# Reading a Helical Binder Against FliT

A lone tryptophan, the only one in the target's sequence, sits on the surface this binder covers. It is wide, flat and mostly greasy, with one polar edge, so it can both pack and hydrogen-bond. The target is FliT, a bacterial flagellar protein known as an export chaperone for the filament cap protein. Every structure here was modelled, and every verdict on binding is a prediction resting on a modelled interface score, not a measurement.

Target, FliT: MNDMPIIGAQRQQHLQDAISLSRNMLETAERGDWEGIIELEKQRREGMMAGLTEPVAVEEAEGVEDSLKTLMQLNDQLTGMVQRARSETAQQFTALQNGRNAANAYQSVSKQR

Binder, starting design: MSKDDFSDAADKIKKKKKILKKVEKALDELLYTLEISDYFLKKVLKILDDGGLNEEEIEELFEELAAAFKAIEAKDEDE

Folding the sequences together gives this model.
């Protein structure tokens, strides 16, 4: 049986919750629900800060480091997905602007009839 | 295609741009907060790697991050 200090168990639960939220954010990003990701990120940052408010004991350091490295890896993956989505959104703006310009040009010609 | 069809298409384009603007805003906010989270995680990890947590360094980092996140929330509410 592992007897963890109560503070250490709460910290690890906060960090595991943050990891679960990060994975949920990745799944949500696959569905394109960017506003939903913002809400999940707010919960995650609160959990990360709550999990790191207290000093980290020496016997906890390795586990906390592992959790932080996992969070960084998931954060990098999510950032890549968000950056790609931002590029795609910019391309959609360009396509809509081109379509608007074509529509305006057509209206100008049709008024000359 | 009639003139009314082009006017309807222009209205649909305007509505679509408004939706894309909301998405773009959400993506920009998310990118910024992910950068802040990455900065925070790297700083804490470095402090742990250096052989211990200095409570004062962690408190200063938390205050910096709390101010940064609070500034983001204030800008959203002013909209």
């Amino acid at each position: 049986m592992n007897d963890m200090p109560i503070i250490g168990a709460q910290r690890q639960q906060h960090l595991q919750d943050a990891i679960s939220l990060s994975r949920n954010m990745l799944e949500t990003a696959e569905r394109g629900d960017w506003e939903g990701i913002i809400e999940l990120e707010k919960q995650r940052r609160e959990g990360m800060m709550a999990g790191l408010t207290e000093p980290v004991a020496v016997e906890e350091a390795e586990g906390v480091e592992d959790s932080l490295k996992t969070l960084m890896q998931l954060n990098d993956q999510l950032t890549g997905m968000v950056q790609r989505a931002r590029s795609e959104t910019a391309q959609q703006f360009t396509a809509l602007q081109n379509g608007r310009n074509a529509a305006n040009a057509y209206q100008s010609v049709s008024k000359q009839r | 295609m009639s003139k009314d069809d082009f006017s309807d298409a222009a209205d649909k384009i305007k509505k679509k741009k408004k939706i894309l603007k909301k998405v773009e805003k959400a993506l920009d906010e998310l990118l910024y907060t992910l950068e802040i989270s990455d900065y925070f995680l790297k700083k804490v990890l470095k402090i742990l790697d250096d052989g211990g947590l200095n409570e004062e360094e962690i408190e200063e980092l938390f205050e910096e991050l709390a101010a940064a996140f609070k500034a983001i929330e204030a800008k959203d509410e002013d909209e």

The tryptophan is target W34. The binder's long first helix supplies most of the interface: its L27 packed on W34, V82, A85 and R86, its D28 formed a salt bridge with R86, and its L34 lay on L78 and T79. Further along, binder L45 and L48 met the target near E65. The short second helix added F62 and F69, near target M49 and R45.

## The W34 corner

The first mutant carried F6→Y/L27→S/L30→M/L45→Q. It scores far below the starting design, which remained the current lead. In the lead, binder F6 packed on Y106, L27 on the W34 cluster, L30 on I37, E41 and V82, and L45 on E65, L68, K69 and M72. The model could not place the mutant reliably, so its contacts cannot explain the drop.

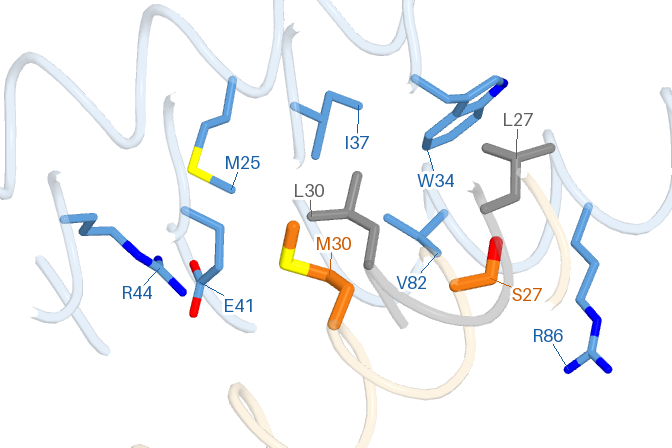
L27→S and L30→M near target W34, I37, E41, V82 and R86, with old side chains gray, new ones orange and the target's residues blue. The close-ups each come from a single predicted structure, whose polar contacts are dashed; the text follows the consensus of the predictions, so the two can differ.

The next mutant returned to position 27 with K3→Y/L27→Y/T33→S/L34→S. It, too, is predicted to diminish binding severely, and the lead stood. K3 had no steady partner beforehand, while T33 packed on target E41 and L34 on L78 and T79, with a backbone hydrogen bond to N75. Again no trustworthy placement emerged, which leaves the cause open.

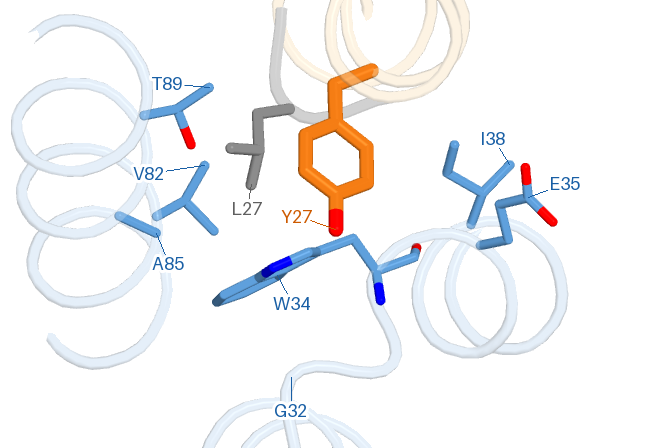
L27→Y near target W34, I38, V82, A85 and T89, with the variant laid onto the earlier design's pose.

## From R100 to E65

Charge was the theme of I13→K/D28→E/D38→H/L48→R. This mutant underperforms the lead in silico by a wide margin. I13 had packed on target L96 and R100; K13 kept only a faint touch on L96. E28 lost the salt bridge to R86, although H38 gained a hydrogen bond to D76. R48 formed a salt bridge with E65 but gave up V56 and V64. One likely contributor is K13, which put a positive charge in a place that had favored a greasy side chain beside R100.

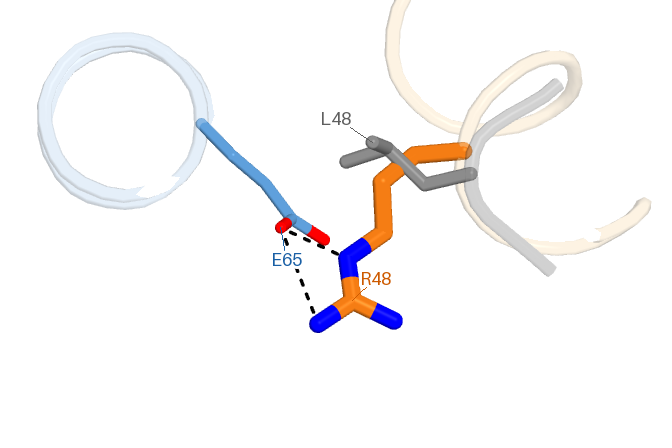
L48→R near target E65, with the old binder laid onto the new pose.

Then came K17→L/E24→G/V44→Y/L48→V. This mutant outperforms the starting design in silico, so all four substitutions were carried forward in a new current lead. K17 had packed on target F93 and L96 and hydrogen-bonded to Q97, but its charge sat close to R100. L17 kept the packing and extended it to R100. Y44 packed on L52 and V56, and its side chain hydrogen-bonded to the backbone of L52 and E54. V48 still packed on V56 and E65 and added A61, while position 24 made only slight contact either way. Removing the like charge beside R100 probably helped, though the four changes were never separated.

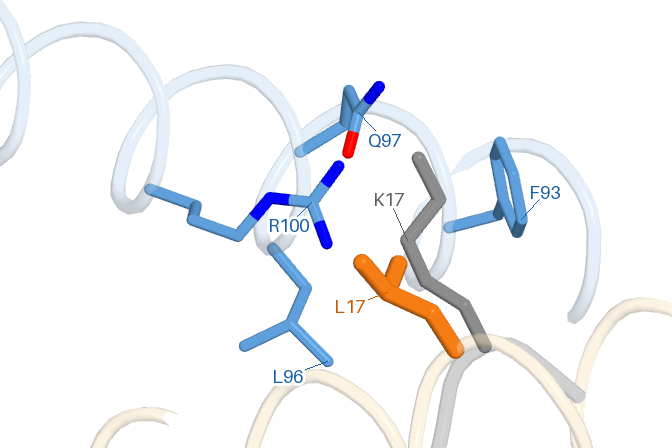
K17→L near target F93, L96, Q97 and R100.

The following mutant, L20→M/A26→K/Y44→F/L45→F, scores level with the lead, which was kept. M20 held the same target contacts as L20: T89, Q92 and F93. K26 gained a salt bridge with E35, and F45 added M72 to its packing. F44 lost the tyrosine's hydrogen bonds but packed on G51 and L68 as well as L52 and V56. The added packing may have offset the lost polar contacts.

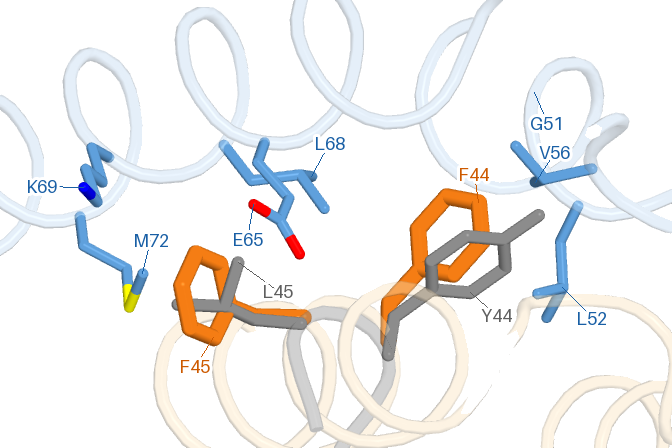
Y44→F and L45→F near target L52, V56, E65, L68 and M72.

## The middle of the long helix

L17→V/L31→Y/K42→L/L65→K spread its changes over both helices. The mutant is expected to reduce affinity, and the lead did not change. V17 kept target F93 and L96 but lost R100. Y31 exchanged V82 for T79 while holding Q83 and R86, and L42 stayed on M72. On the second helix, L65 had packed on M49, whereas K65 had only passing contact with M49 and R45. A lysine near an arginine is a plausible weak point, but it was not tested alone.

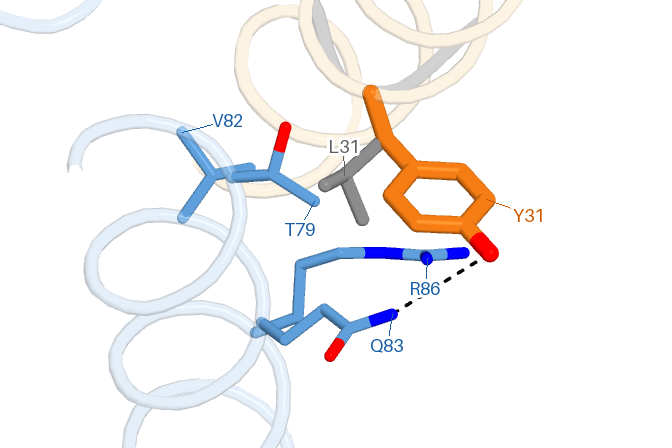
L31→Y near target T79, V82, Q83 and R86.

Next, S37→R/L41→V/V48→H/F62→L was tried. It falls far below the lead, which stayed in place. R37 formed a salt bridge with target E41 but also sat near R44, a like charge. V41 lost M48 and L71 while gaining L68; H48 hydrogen-bonded to E65 but lost V56 and A61; L62 kept L52 but not M49 or T53. Smaller side chains at 41 and 62 probably thinned the greasy packing.

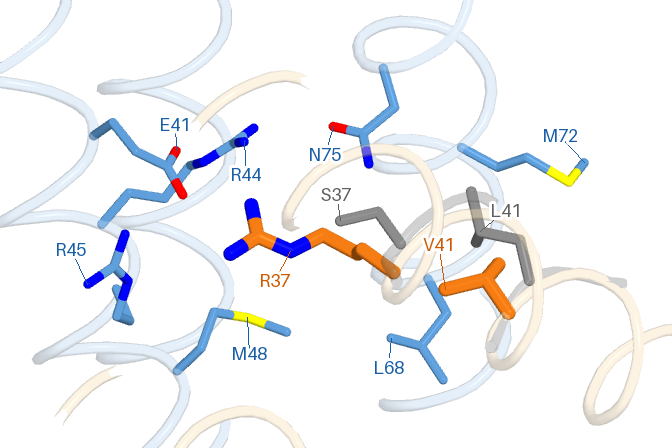
S37→R and L41→V near target E41, R44, M48, L68 and M72, with the old binder laid onto the new pose.

## The F93 and L96 stretch

Attention shifted toward the start of the helix with K16→F/L17→T/L20→P/L53→F. This mutant is predicted to weaken binding, so nothing was carried forward. F16 packed on target L96, as K16 had, and F53 packed more fully on V56, A57 and V58. T17, however, lost L96 and only grazed F93 and R100, while P20 lost Q92 and F93. Shorter, more polar threonine probably filled the space beside L96 less well than leucine.

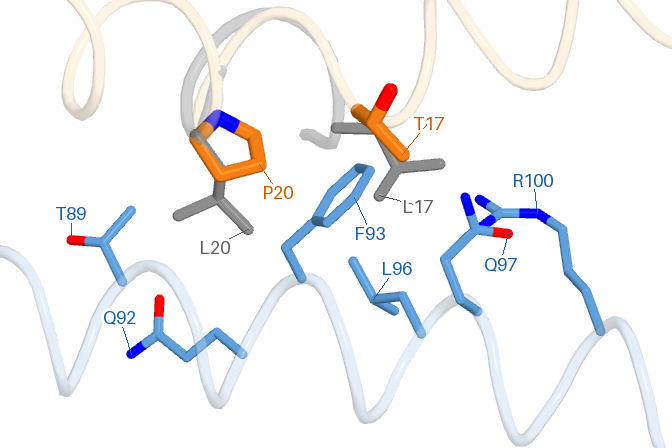
L17→T and L20→P near target T89, Q92, F93, L96 and R100.

F6→Y/I13→L/L20→F/F69→Y made gentler exchanges, mostly like for like. The mutant neither gains nor loses appreciably in predicted binding, and the lead stayed. Y6 hydrogen-bonded to the backbone of target A103 and packed on Y106 as well as Q107. L13 kept L96 and R100, F20 added L96 to its earlier partners, and Y69 still packed on R45. Similar size and greasiness at 13 and 20 may explain why so little changed.

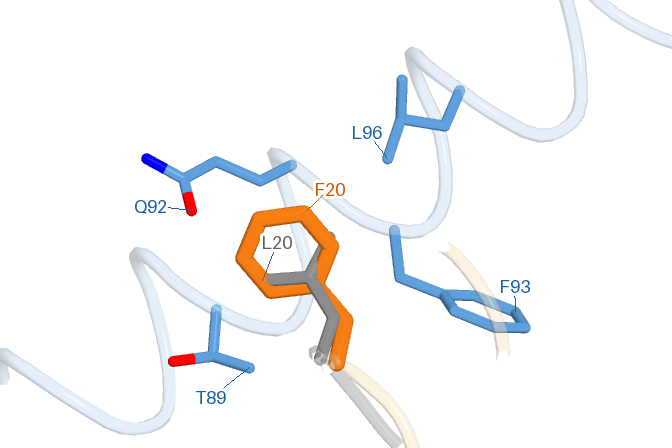
L20→F near target T89, Q92, F93 and L96.

## Around N75 and T89

With L34→Y/L45→R/L65→I/F69→Y, the binder settled into a different pose. The mutant scores below the lead, which was retained. Y34 left L78, T79 and V82 for target M72 and a hydrogen bond to D76. R45 gained a salt bridge with E65 but sat near K69, also positive. I65 lost M49, and Y69 moved from R45 to M49, L52 and T53. Because the whole pose moved, the contacts do not single out a cause.

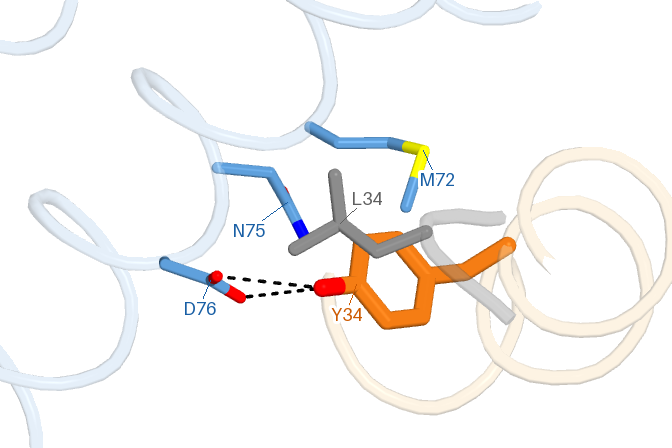
L34→Y near target M72, N75 and D76, with the old binder laid onto the new pose.

K14→E/L27→Q/T33→V/L53→A came next. This mutant is predicted to boost binding, and its four substitutions joined the earlier four in the current lead. K14 had no steady partner, while E14 formed a salt bridge with target R100. Q27 kept all of L27's packing on W34, V82, A85 and R86 and added a hydrogen bond to T89. V33 still packed on E41, and A53 packed on V56 with a backbone hydrogen bond between them. The opposite charges of E14 and R100 offer a reasonable explanation, though the set was not split.

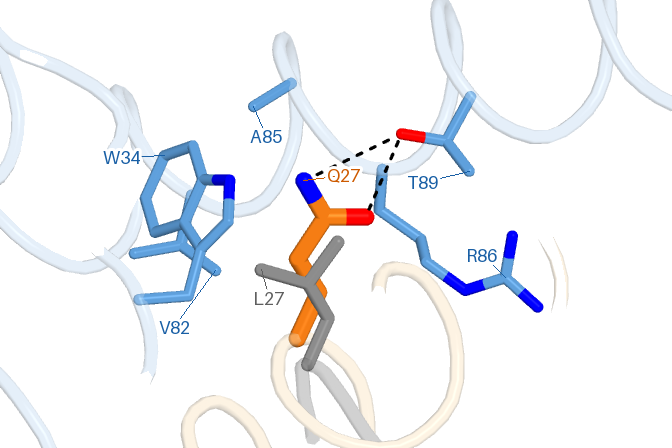
L27→Q near target W34, V82, A85, R86 and T89.

Bulk increased in A26→L/E29→Q/L34→W/V48→K. Even so, the mutant underperforms the lead in silico, and the lead held. L26 packed on target W34, E35 and I38. W34 of the binder kept L34's contacts, reached I37 and V82, and hydrogen-bonded to E41. Q29 had a looser hold on I38, and K48 lost V56, A61 and E65 altogether. Putting a charged lysine where valine had packed may have outweighed the gains elsewhere.

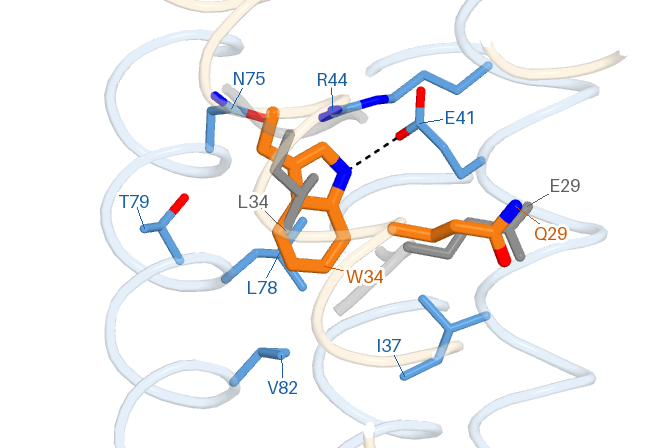
L34→W and E29→Q near target I37, E41, N75, L78, T79 and V82.

## The V56 edge and the two ends

Position 48 changed again in K21→F/L34→S/S37→L/V48→W. The mutant is expected to reduce affinity, so the lead carried on. F21 touched target F93 as lightly as K21 had. S34 kept its backbone hydrogen bond to N75 but lost L78 and T79, and L37 gained M48. W48 still packed on V56 and A61 but not E65, while A53 lost its contacts with V56. Serine is probably too small to replace leucine's packing at 34.

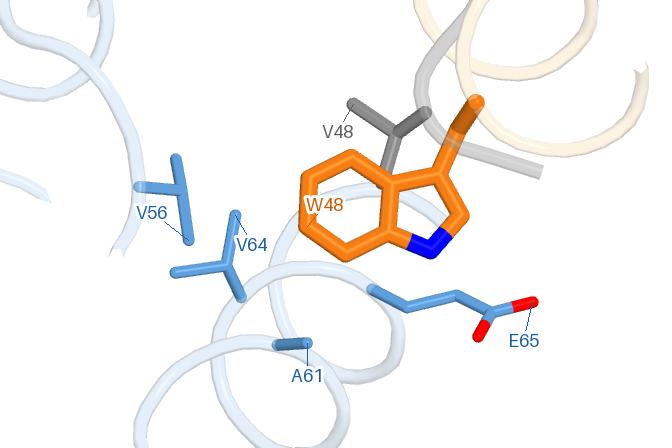
V48→W near target V56, A61, V64 and E65.

K3→L/F6→W/A53→N/F69→L touched both ends of the binder and the loop. The result is a match for the lead, which was kept. L3 removed a positive charge near target K111 but found no steady partner. W6 lost A103 and barely held Q107, and N53 lost V56, while L69 still packed on R45. Elsewhere, Y44 regained a hydrogen bond to the backbone of E54. Small gains and losses may have cancelled.

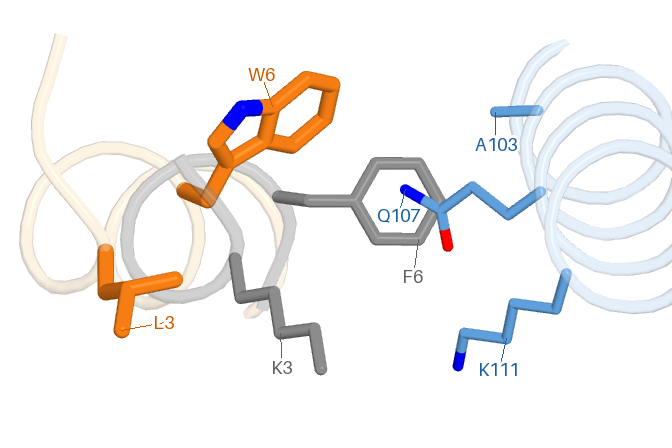
F6→W and K3→L near target A103, Q107 and K111.

Two tyrosines entered with L17→Y/Q27→V/L30→Y/A53→M. This mutant scores below the lead and was set aside. Y17 kept target F93 but lost L96, Q97 and R100. V27 kept W34 and R86 but lost V82, A85 and the hydrogen bond to T89. Y30 gained M25, E41 and a hydrogen bond to E41, while M53 only skimmed P55 and V56. Valine's side chain cannot hydrogen-bond, a likely part of the loss at 27.

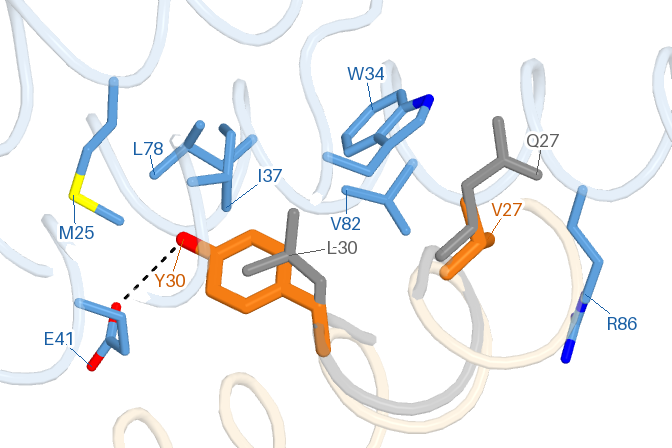
L30→Y and Q27→V near target M25, W34, I37, E41, V82 and R86.

K16→R/L34→M/G52→L/E55→F followed. It is predicted to diminish binding, leaving the lead intact. R16 still packed on target L96, and F55 packed on P55 more firmly than E55 had. M34 kept N75 and L78 but lost T79 and the backbone hydrogen bond to N75, while L52 found no steady partner. Packing also slipped at L41, Y44 and L45, and the contacts do not show which change mattered most.

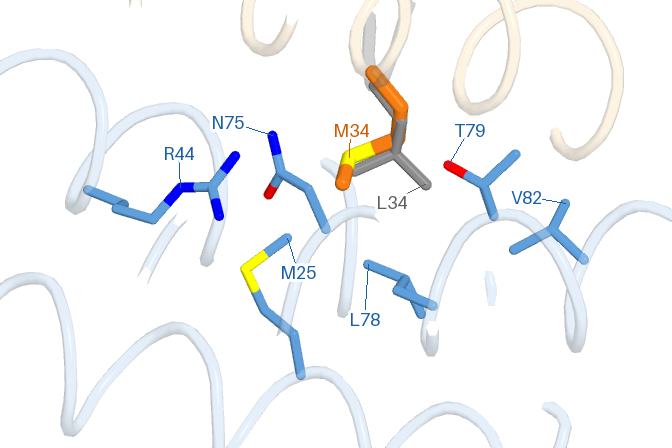
L34→M near target N75, L78, T79 and V82.

## What this target wants from a binder

The overall best is the design carrying K14→E/K17→L/E24→G/L27→Q/T33→V/V44→Y/L48→V/L53→A, predicted to bind better than the start.

Final design: MSKDDFSDAADKIEKKLKILKKVGKAQDELLYVLEISDYFLKKYLKIVDDGGANEEEIEELFEELAAAFKAIEAKDEDE

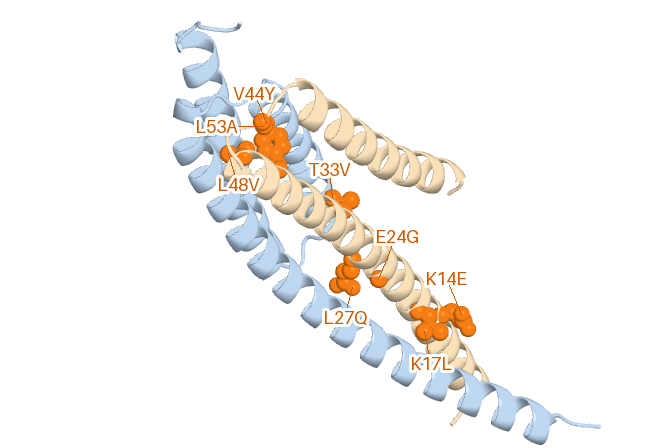
The whole final complex, with the target pale blue, the binder pale orange and the side chains that differ from the start shown as orange spheres.

The predictions favor a long helix with a greasy face and a few well-matched polar contacts. Since substitutions always came in sets, each lesson is a tendency, not proof.

Near target F93, L96 and R100, leucine suits position 17; valine, threonine and tyrosine there all came in weaker sets. Isoleucine or leucine serves at 13, and leucine, methionine or phenylalanine at 20. Glutamate at 14 can pair with R100, whereas lysine at 13 or 17 puts like charge nearby.

At W34, position 27 seems to want a side chain that packs and also reaches T89, as glutamine does. Leucine at 34 is the safest choice, since serine, tyrosine, tryptophan and methionine all appeared in weaker sets, even when they added contacts.

Toward V56 and E65, valine is favored at 48. Arginine, histidine and lysine fared poorly there despite E65 nearby, as did bulky tryptophan. Position 44 accepts tyrosine or phenylalanine, and small alanine fits at 53. Above all, the predictions caution against trading packed greasy side chains for a single new polar contact.